# Editing a nanobody against a TetR family regulator

The target was a protein from Fructilactobacillus annotated as containing the C-terminal domain of a TetR family transcriptional regulator.

Target sequence: MNQTDRRVRKTKQAIHASLEHLLQSTSSLEQISVTQICDQADIGRKTFYSHYADKYALMDDFLTDYLDELRITCTNVTDPHDVAKKTAIWVAFFWEHRRFFRLLFADQGPYQFRQKLFDFTYEQFIEKLELPPSAAVRFICHGIDGLINDLVTSQTEPDQTALVQEITRLLQLNLDSLQS

The starting binder was a 125-residue nanobody: EVQLVESGGGLVQPGGSLRLSCAASGVTVDRYLIGWFRQAPGKGREFVATHLDLRYRDRTNYADSVKGRFTISRDNAGNSVYLQMNSLRAEDTAVYYCLFTGLKPGTTYEAYEYWGQGTQVTVSS

This is the structural model for those sequences.
């Protein structure tokens, strides 16, 4: 990696760390400004705009990075029909990062981020099954995303073991009905 | 092809230390997780310590049972990882496996998972 690439990486790391810090005290995306991000990261607005067109471009990059983390964490789940392990990983992951995902699901959240999550849910639970488009497939994906929304907006940590067992049962029943 | 080579296992007294090494070769990834899992006789494989490296952030995680005693670290030059194990206890006795999981550059969902063959750690007086 050359000097220019290393400087770009360090700057983006600072911007991402700034956003993570602001998420500790913020209840809506509209309360986060580019000025706040830049002040926290100790950079000028010119530097920010050389990397991102706006805070939504930053949020998209942040979302992609989180979804890549989840992809990597789930790689040792080799049976697409064994949803219990994947469900447990997903519940723990979304609870851990709930402050970020809460902002995406809030009424102020841009629809395109919800669509990106829906596409990711389809990728992770449906795509390898090679099923035709259907209302049932959409029901499953929206159901998963709705449960993620409930999880990340909860004010208290759920009993994760009980939640994983309940979600796994529902997912397995619905996926099995599509395979017959 | 990707190969993971573990070393550094052996017999040690309670309270002693060992340093495990894992060298990955044949790997071309830019987002990855590398680390250590262990398996005691008659038990399932359990998480010990991992390092996740993403494009703009990284993170290190430890199992509660090893926090404060074990430290994961990396070779700056490559995909090598080390596990420094201090204050070893009898319950740390296990085969320790190196794990490498990563995403290929330029892909969004093609992932690789590789396990080493394991190195035995035995803690006994």
């Amino acid at each position: 990696m050359n000097q220019t690439d290393r400087r770009v990486r360090k700057t983006k790391q600072a911007i991402h760390a700034s956003l993570e810090h602001l998420l500790q005290s913020t209840s809506s995306l509209e309360q986060i400004s580019v000025t706040q991000i830049c002040d926290q990261a100790d950079i000028g607005r010119k530097t920010f705009y050389s990397h991102y067109a706006d805070k939504y471009a930053l949020m998209d990059d942040f979302l992609t990075d989180y979804l890549d983390e989840l992809r990597i964490t789930c790689t040792n789940v080799t049976d697409p029909h064994d949803v219990a392990k994947k469900t447990a990983i997903w519940v723990a992951f979304f609870w851990e990062h709930r402050r970020f995902f809460r902002l995406l699901f809030a009424d102020q959240g841009p629809y395109q981020f919800r669509q990106k999550l829906f596409d990711f849910t389809y990728e992770q639970f449906i795509e390898k099954l090679e099923l035709p488009p259907s209302a049932a497939v959409r029901f499953i994906c929206h159901g998963i995303d709705g449960l993620i929304n409930d999880l990340v907006t909860s004010q208290t940590e759920p009993d994760q073991t009980a939640l994983v067992q309940e979600i796994t049962r529902l997912l397995q029943l619905n996926l099995d009905s599509l395979q017959s | 092809e990707v190969q993971l080579v573990e070393s550094g296992g052996g017999l040690v007294q309670p309270g002693g230390s060992l340093r495990l090494s894992c060298a990955a070769s044949g790997v071309t990834v830019d987002r990855y997780l590398i680390g250590w899992f262990r398996q005691a006789p008659g038990k399932g494989r359990e998480f010990v310590a991992t390092h996740l490296d993403l494009r703009y952030r990284d993170r290190t995680n430890y199992a509660d049972s090893v926090k404060g005693r074990f430290t994961i670290s990396r070779d700056n030059a490559g995909n090598s990882v080390y596990l420094q194990m201090n204050s070893l206890r009898a319950e740390d006795t296990a085969v320790y496996y190196c794990l490498f999981t990563g995403l290929k550059p330029g892909t969004t969902y093609e992932a690789y998972e590789y396990w080493g063959q394991g190195t035995q750690v035995t803690v006994s007086s």

The site was mostly helical. It included the target's acidic Asp61, Asp65, Asp68 and Glu69, basic Arg9, Lys12 and Arg71, and hydrophobic Ile72. Residues are numbered sequentially along each chain, not by an antibody scheme.

All structures and binding outcomes here were computed, and none was measured in the lab. Each variant was built from the incumbent, the best design up to that point, and compared with it.

## Asp30Arg

The Asp30Arg variant was predicted to bind far more weakly than the incumbent. Asp30, in the binder's CDR1, had no steady target contact, and the arginine variant could not be placed reliably, so contacts did not explain the loss.

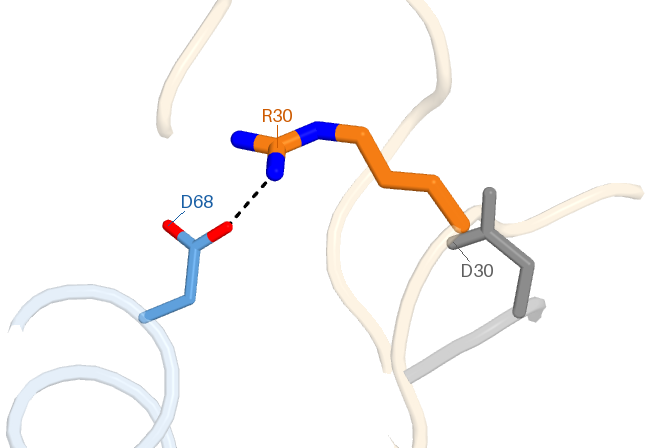
Asp30Arg near the target's Asp68, with the old side chain gray, the new one orange and target residues blue. These views use one predicted model apiece and draw its polar contacts as dashes; the discussion ignores those that don't recur across predictions.

## Tyr56Lys

Tyr56Lys sharply weakened predicted affinity. The CDR2 tyrosine had rested against the target's Lys12 and His16, and the variant found no dependable binding position. Lysine probably suited this spot poorly, replacing a broad ring with a positive charge beside another lysine.

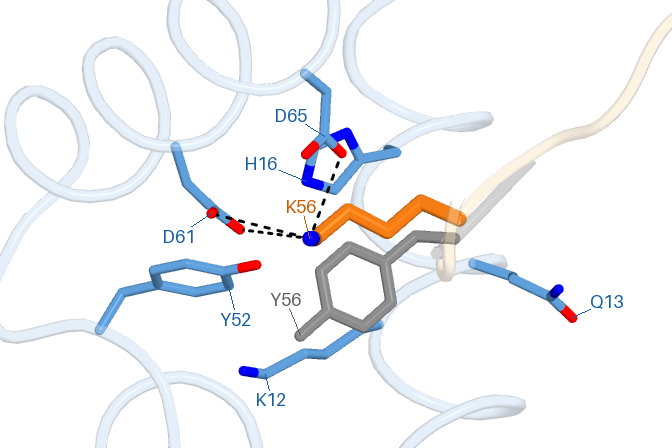
Tyr56Lys with the target's Lys12, Gln13, His16, Tyr52, Asp61 and Asp65.

## Arg55Asp

Modelled binding after Arg55Asp was greatly reduced. This CDR2 arginine had made a backbone hydrogen bond to the target's Arg9, and the variant's placement was uncertain. A backbone bond can survive substitution, so the likelier problem was a negative charge near the target's acidic residues.

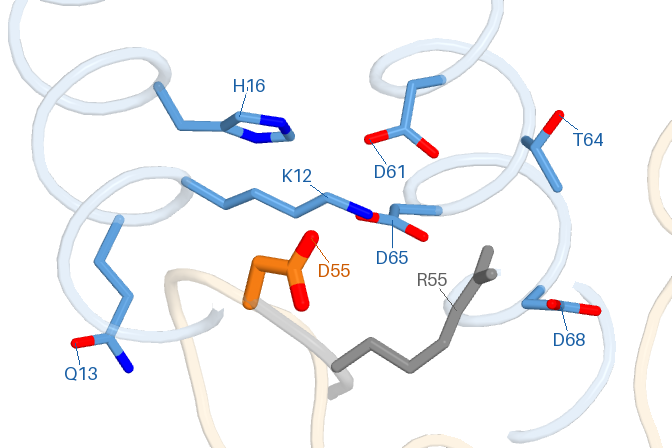
Arg55Asp with the target's Lys12, Gln13, His16, Asp61, Thr64, Asp65 and Asp68.

## Leu52Ile and Tyr109Asp

The Leu52Ile and Tyr109Asp variant was expected to bind more avidly, and became the incumbent. In CDR2, Leu52 had packed against the target's Glu69 and Ile72, whereas isoleucine only grazed Glu69 and Thr73. In CDR3, Tyr109 had leaned on the target's Glu123, but aspartate made no lasting contact.

Both edited positions thus touched less, while the binder's Arg55 gained a salt bridge to the target's Asp65. That bridge may have helped, but neither edit could be credited alone.

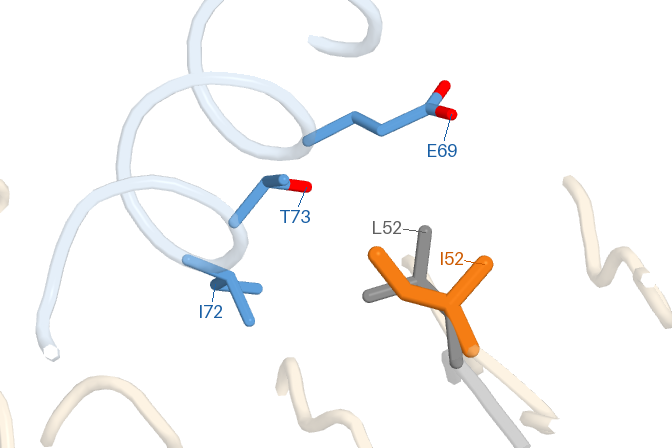
Leu52Ile with the target's Glu69, Ile72 and Thr73.

## Leu33Gly

For Leu33Gly, the computed result was a gain over the incumbent, and the edit was kept. The CDR1 leucine had pressed on the target's Ile72, which glycine scarcely reached. The binder's framework now joined in, with Phe37 packing against the target's Asn76 and Thr78, and Phe47 against Asn76.

Removing the side chain may have let this face settle closer. The gain came although the binder's Arg55 lost salt bridges to the target's Asp61 and Asp65, and its Glu113 lost a hydrogen bond to the target's Asn76 backbone.

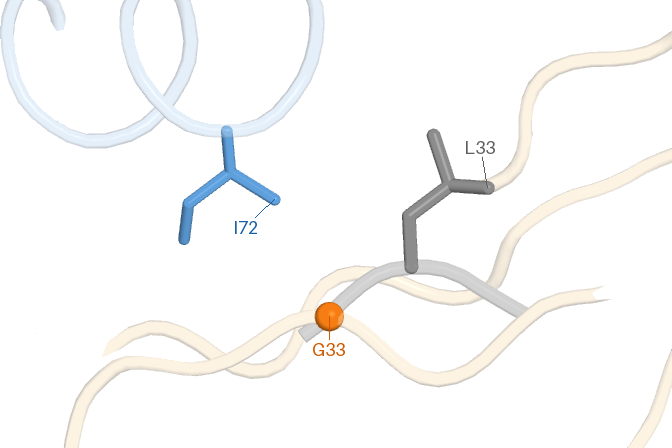
Leu33Gly beside the target's Ile72.

## Tyr56Arg and Thr108Asp

With Tyr56Arg and Thr108Asp, the variant was predicted to bind much more weakly. The binder's Tyr56 had packed against the target's Lys12, Gln13, His16 and Asp61, hydrogen bonding to Lys12 and Asp61. Thr108, in CDR3, had made a backbone hydrogen bond to the target's Arg71 and another hydrogen bond to Glu123.

No reliable complex emerged. Losing the ring or placing aspartate beside a glutamate could each have been responsible.

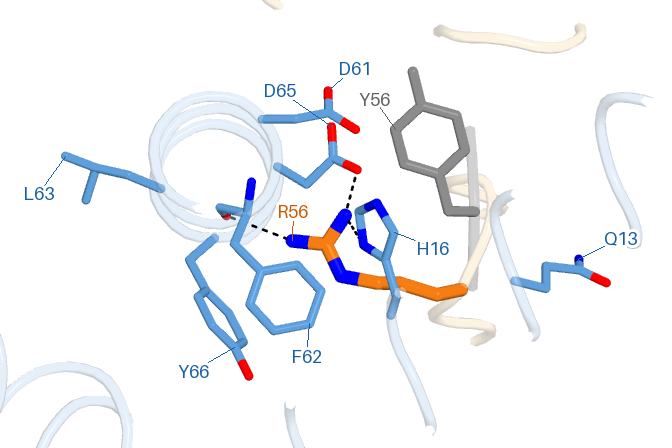
Tyr56Arg with the target's Gln13, His16, Asp61, Phe62, Leu63, Asp65 and Tyr66.

## Asp30Arg on the Gly33 background

Here Asp30Arg greatly weakened predicted affinity. Where the binder's aspartate had no steady partner, arginine formed a salt bridge with the target's Asp68 but also approached its positive Arg71. In CDR2, Leu54 and Arg57 stopped packing on the target's Asp65, and Tyr56 on Asp61. Repulsion and lost packing apparently outweighed the new bridge.

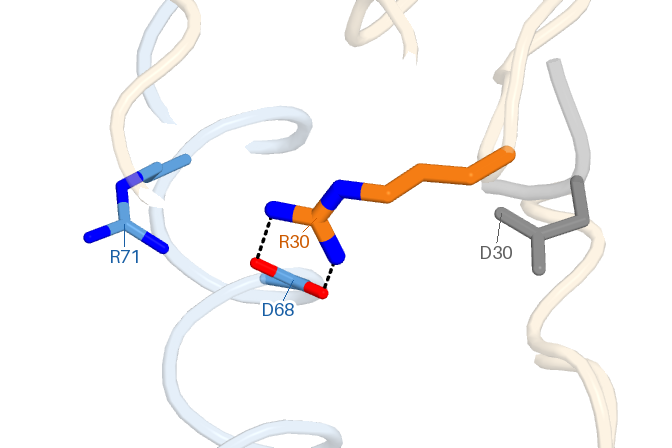
Asp30Arg with the target's Asp68 and Arg71.

## Arg31Thr

Modelled binding after Arg31Thr was improved, and this variant became the incumbent. The CDR1 arginine had both packed against the target's Asp68 and formed a salt bridge with it. Threonine kept only the packing.

The binder's Arg55 regained its bridge to the target's Asp61, while Leu54 and Arg57 lost packing against the target's Asp65. A compact side chain may have let the loops sit more favorably, even at the cost of a charge pair.

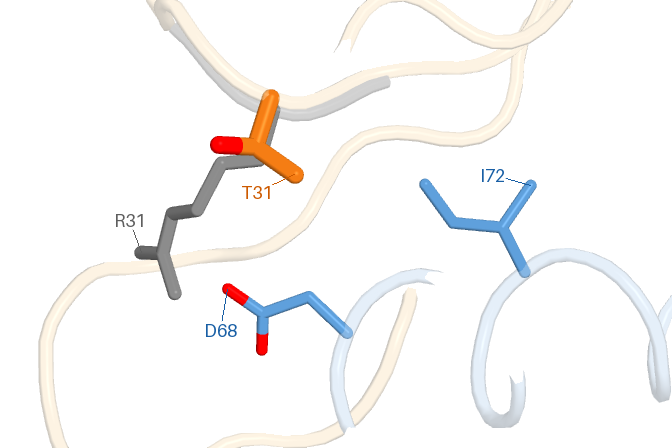
Arg31Thr with the target's Asp68 and Ile72.

## Asp30Arg on the Thr31 background

This Asp30Arg variant was expected to bind less avidly than the incumbent. Arginine again turned a position without steady contacts into one that paired with the target's Asp68 and lay close to Arg71. Even with the binder's neighboring arginine gone, the attraction seemed not to repay the repulsion.

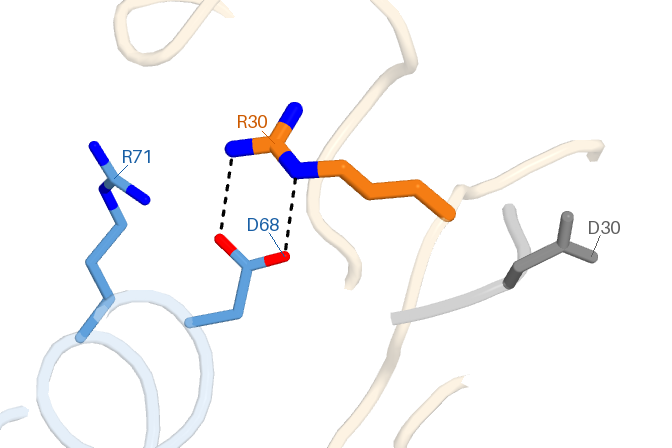
Asp30Arg with the target's Asp68 and Arg71, the old binder laid onto the new pose.

## Asp30Arg and Arg55Asp

For Asp30Arg with Arg55Asp, the computed result was a large loss, and the binder shifted position. Its Arg30, replacing an unengaged aspartate, sat near the target's like-charged Arg9. Position 55 gave up its backbone hydrogen bond to the target's Arg9 and its bridge to Asp61. The aspartate instead packed and paired with the target's Lys12 and made a backbone hydrogen bond to Gln13.

The binder's Phe37 moved from the target's Asn76 to Thr75, its Thr50 hydrogen bonded to Asn76, and its Ile52 packed on Glu69. Its Thr31 and Leu54 both left the target's Asp68. The new contacts apparently could not replace the old.

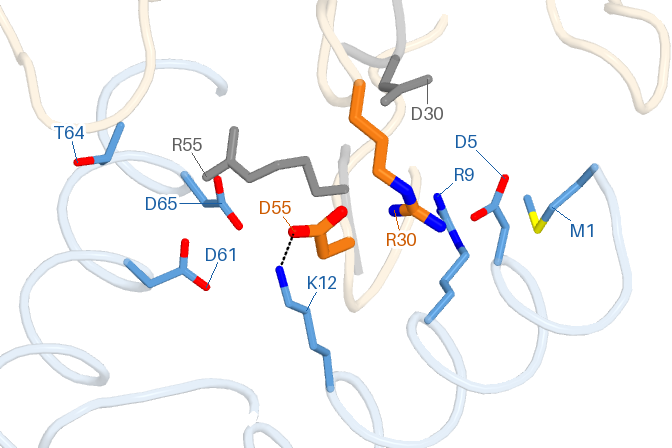
Arg55Asp and Asp30Arg with the target's Met1, Asp5, Arg9, Lys12, Asp61, Thr64 and Asp65.

## Arg55Asp on the Thr31 background

With Arg55Asp alone, the variant was predicted to bind far more weakly, and had no trustworthy placement. Besides its backbone bond to the target's Arg9, the binder's arginine had formed a salt bridge with Asp61. Aspartate would plausibly turn that attraction into repulsion.

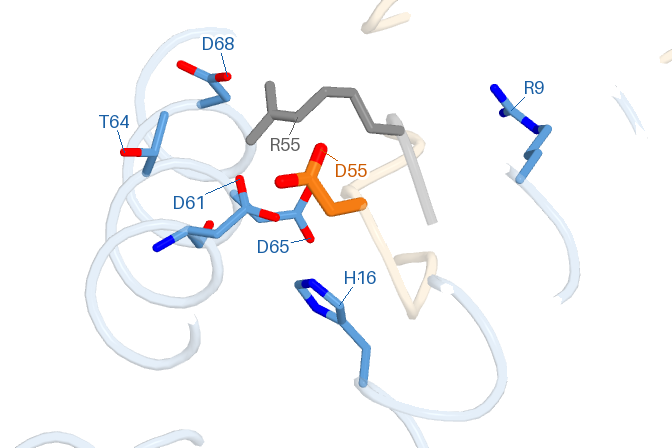
Arg55Asp, laid onto the earlier design's pose, with the target's Arg9, His16, Asp61, Thr64, Asp65 and Asp68.

## Ile34Met

Ile34Met left predicted affinity about as it was, and was not kept. Neither side chain at this CDR1 position touched the target steadily. The binder's Asp109 came near the target's like-charged Glu123 and Glu127, with no evident net cost.

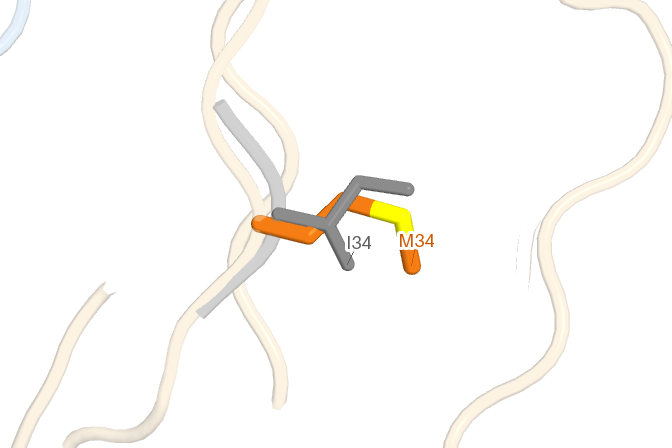
Ile34Met, with no target residue close enough to be drawn.

## Lys104Thr

Modelled binding after Lys104Thr was essentially unchanged, and the incumbent stayed. Neither residue at this CDR3 position had a lasting target contact, which probably explained why removing the charge mattered so little.

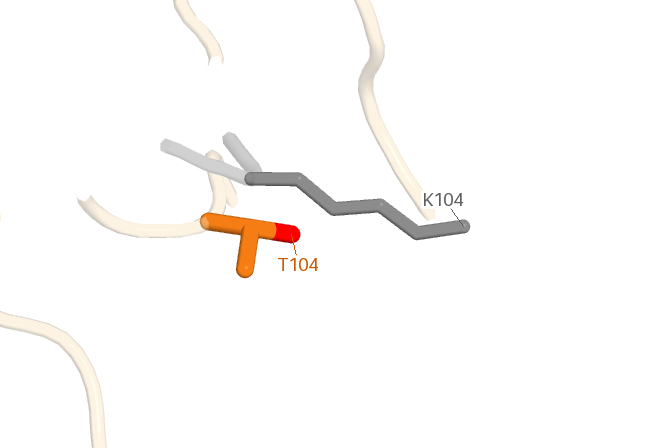
Lys104Thr, with no target residue near enough to appear.

## Ile52Tyr

The Ile52Tyr variant was expected to bind much less avidly. In the incumbent, the binder's Ile52 packed against the target's Ile72, but with tyrosine no convincing complex was found. A spot that accepted leucine and isoleucine may have lacked room for an aromatic ring.

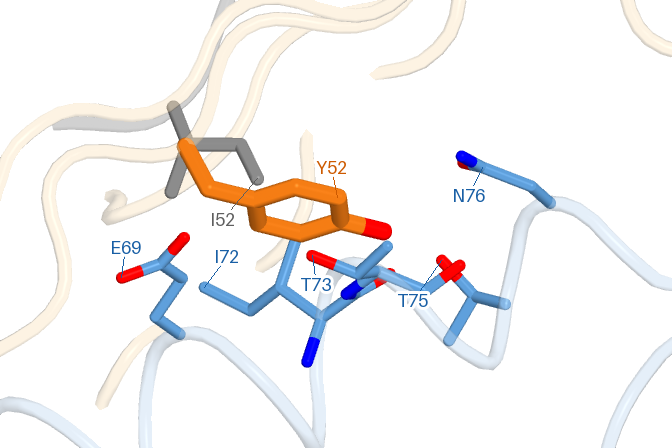
Ile52Tyr, laid onto the earlier design's pose, with the target's Glu69, Ile72, Thr73, Thr75 and Asn76.

## Leu54Asn and Thr108Ser

For Leu54Asn with Thr108Ser, the computed result was a large loss. The binder's Leu54 had packed against the target's Asp68 and Glu69, while its Thr108 only brushed the target's Glu123 and Glu127. The variant could not be positioned with confidence. Losing leucine's nonpolar bulk seemed the likelier cause, though the edits were not tested separately.

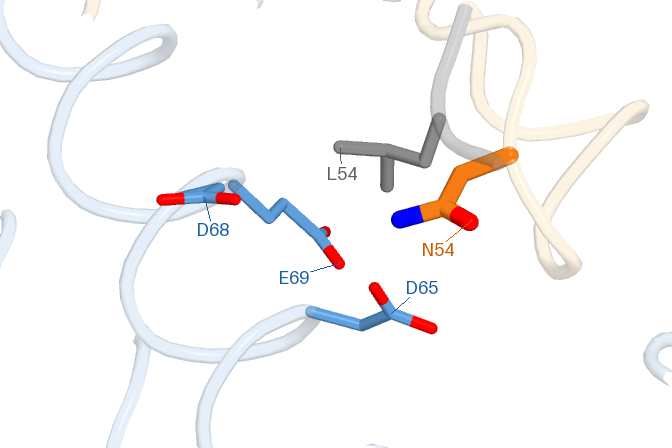
Leu54Asn with the target's Asp65, Asp68 and Glu69.

## Arg55Asp and Glu113Lys

With Arg55Asp and Glu113Lys, the variant was predicted to bind far more weakly, and its placement was unresolved. The binder's Arg55 had engaged the target's Arg9 and Asp61, while Glu113 in CDR3 had hardly touched the target's Thr75. Arg55Asp alone had already caused a large predicted loss, so the lysine's own effect remained unknown.

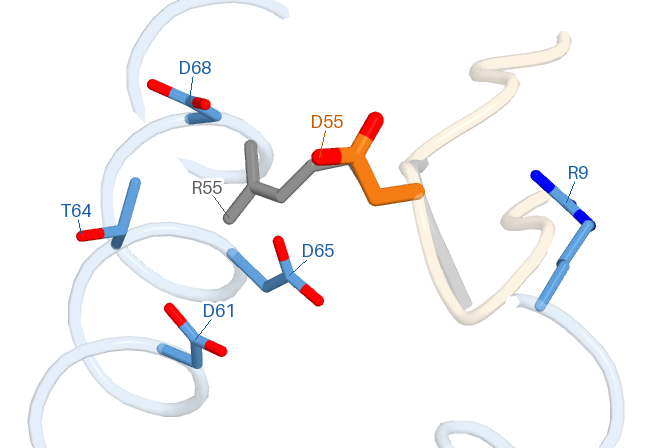
Arg55Asp with the target's Arg9, Asp61, Thr64, Asp65 and Asp68.

## Glu110Tyr

Glu110Tyr left predicted affinity roughly unchanged, and was not adopted. The CDR3 glutamate had formed a salt bridge with the target's Lys128, whereas tyrosine packed against the target's Arg71. One contact seemed to substitute for the other.

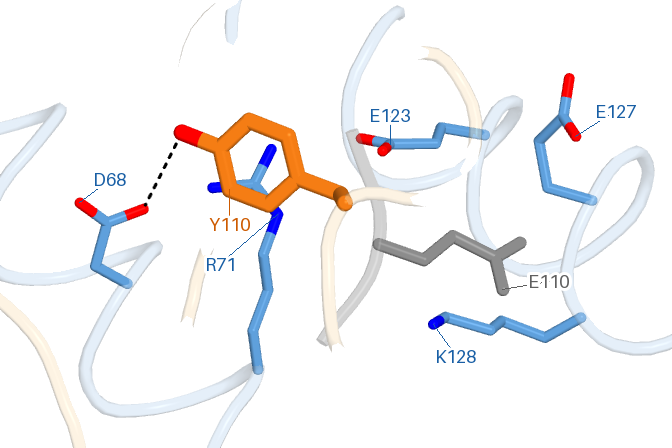
Glu110Tyr with the target's Asp68, Arg71, Glu123, Glu127 and Lys128.

## Thr31Ser

Modelled binding after Thr31Ser was greatly reduced. The binder's threonine had packed against the target's Asp68, and serine hydrogen bonded to it instead. Threonine's extra methyl group may have supplied packing or local rigidity that the hydrogen bond could not replace.

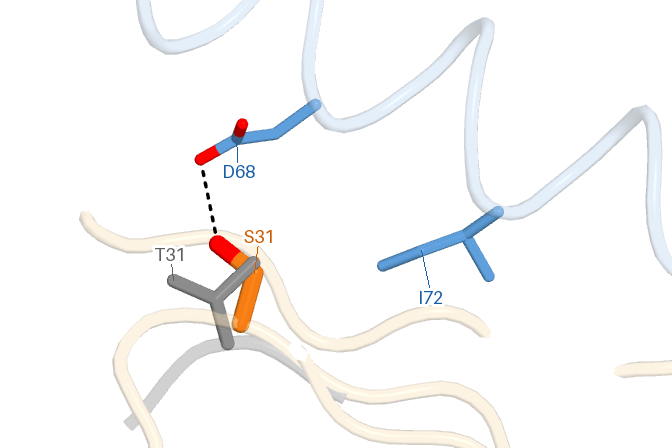
Thr31Ser with the target's Asp68 and Ile72.

## The best design

The best design carried Arg31Thr, Leu33Gly, Leu52Ile and Tyr109Asp. It had a confidently modelled interface and was predicted to bind far better than the starting nanobody.

Its sequence was: EVQLVESGGGLVQPGGSLRLSCAASGVTVDTYGIGWFRQAPGKGREFVATHIDLRYRDRTNYADSVKGRFTISRDNAGNSVYLQMNSLRAEDTAVYYCLFTGLKPGTTDEAYEYWGQGTQVTVSS

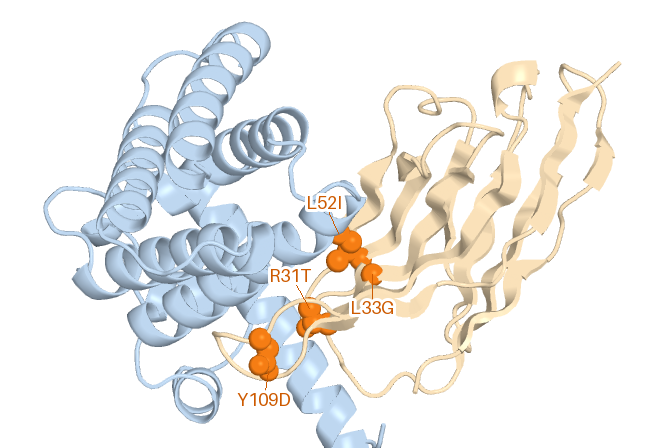
The whole final complex, with the target pale blue, the binder pale orange and the side chains that differ from the start as orange spheres.

## What this target wants from a binder

The predictions favored a positively charged CDR2 facing the target's acidic residues. The binder's Arg55 paired with the target's Asp61, Arg57 with Asp65 and Glu69, and Arg59 with Glu69 and Glu96, although only Arg55 was varied. They also favored tyrosine at binder position 56, against the target's Lys12, Gln13 and His16.

Around the target's Asp68 and Ile72, the preferred binder residues were modest in size and packed well: Thr31, Ile52 and probably Leu54. Glycine at 33 appeared to let the framework's Phe37 and Phe47 reach the target's Asn76. In CDR3, the unedited Thr101 held the target's Thr75, and Leu103 lay against its Asp68, Arg71 and Ile72. Binder positions 34, 104 and 110 tolerated the substitutions tried.

The predictions argued against giving the binder arginine at 30, serine at 31, tyrosine at 52, aspartate at 55 or a basic residue in place of Tyr56. Because opposite charges lie close together on this target, they favored a new salt bridge only cautiously: it needs to preserve packing and stay clear of like-charged neighbors.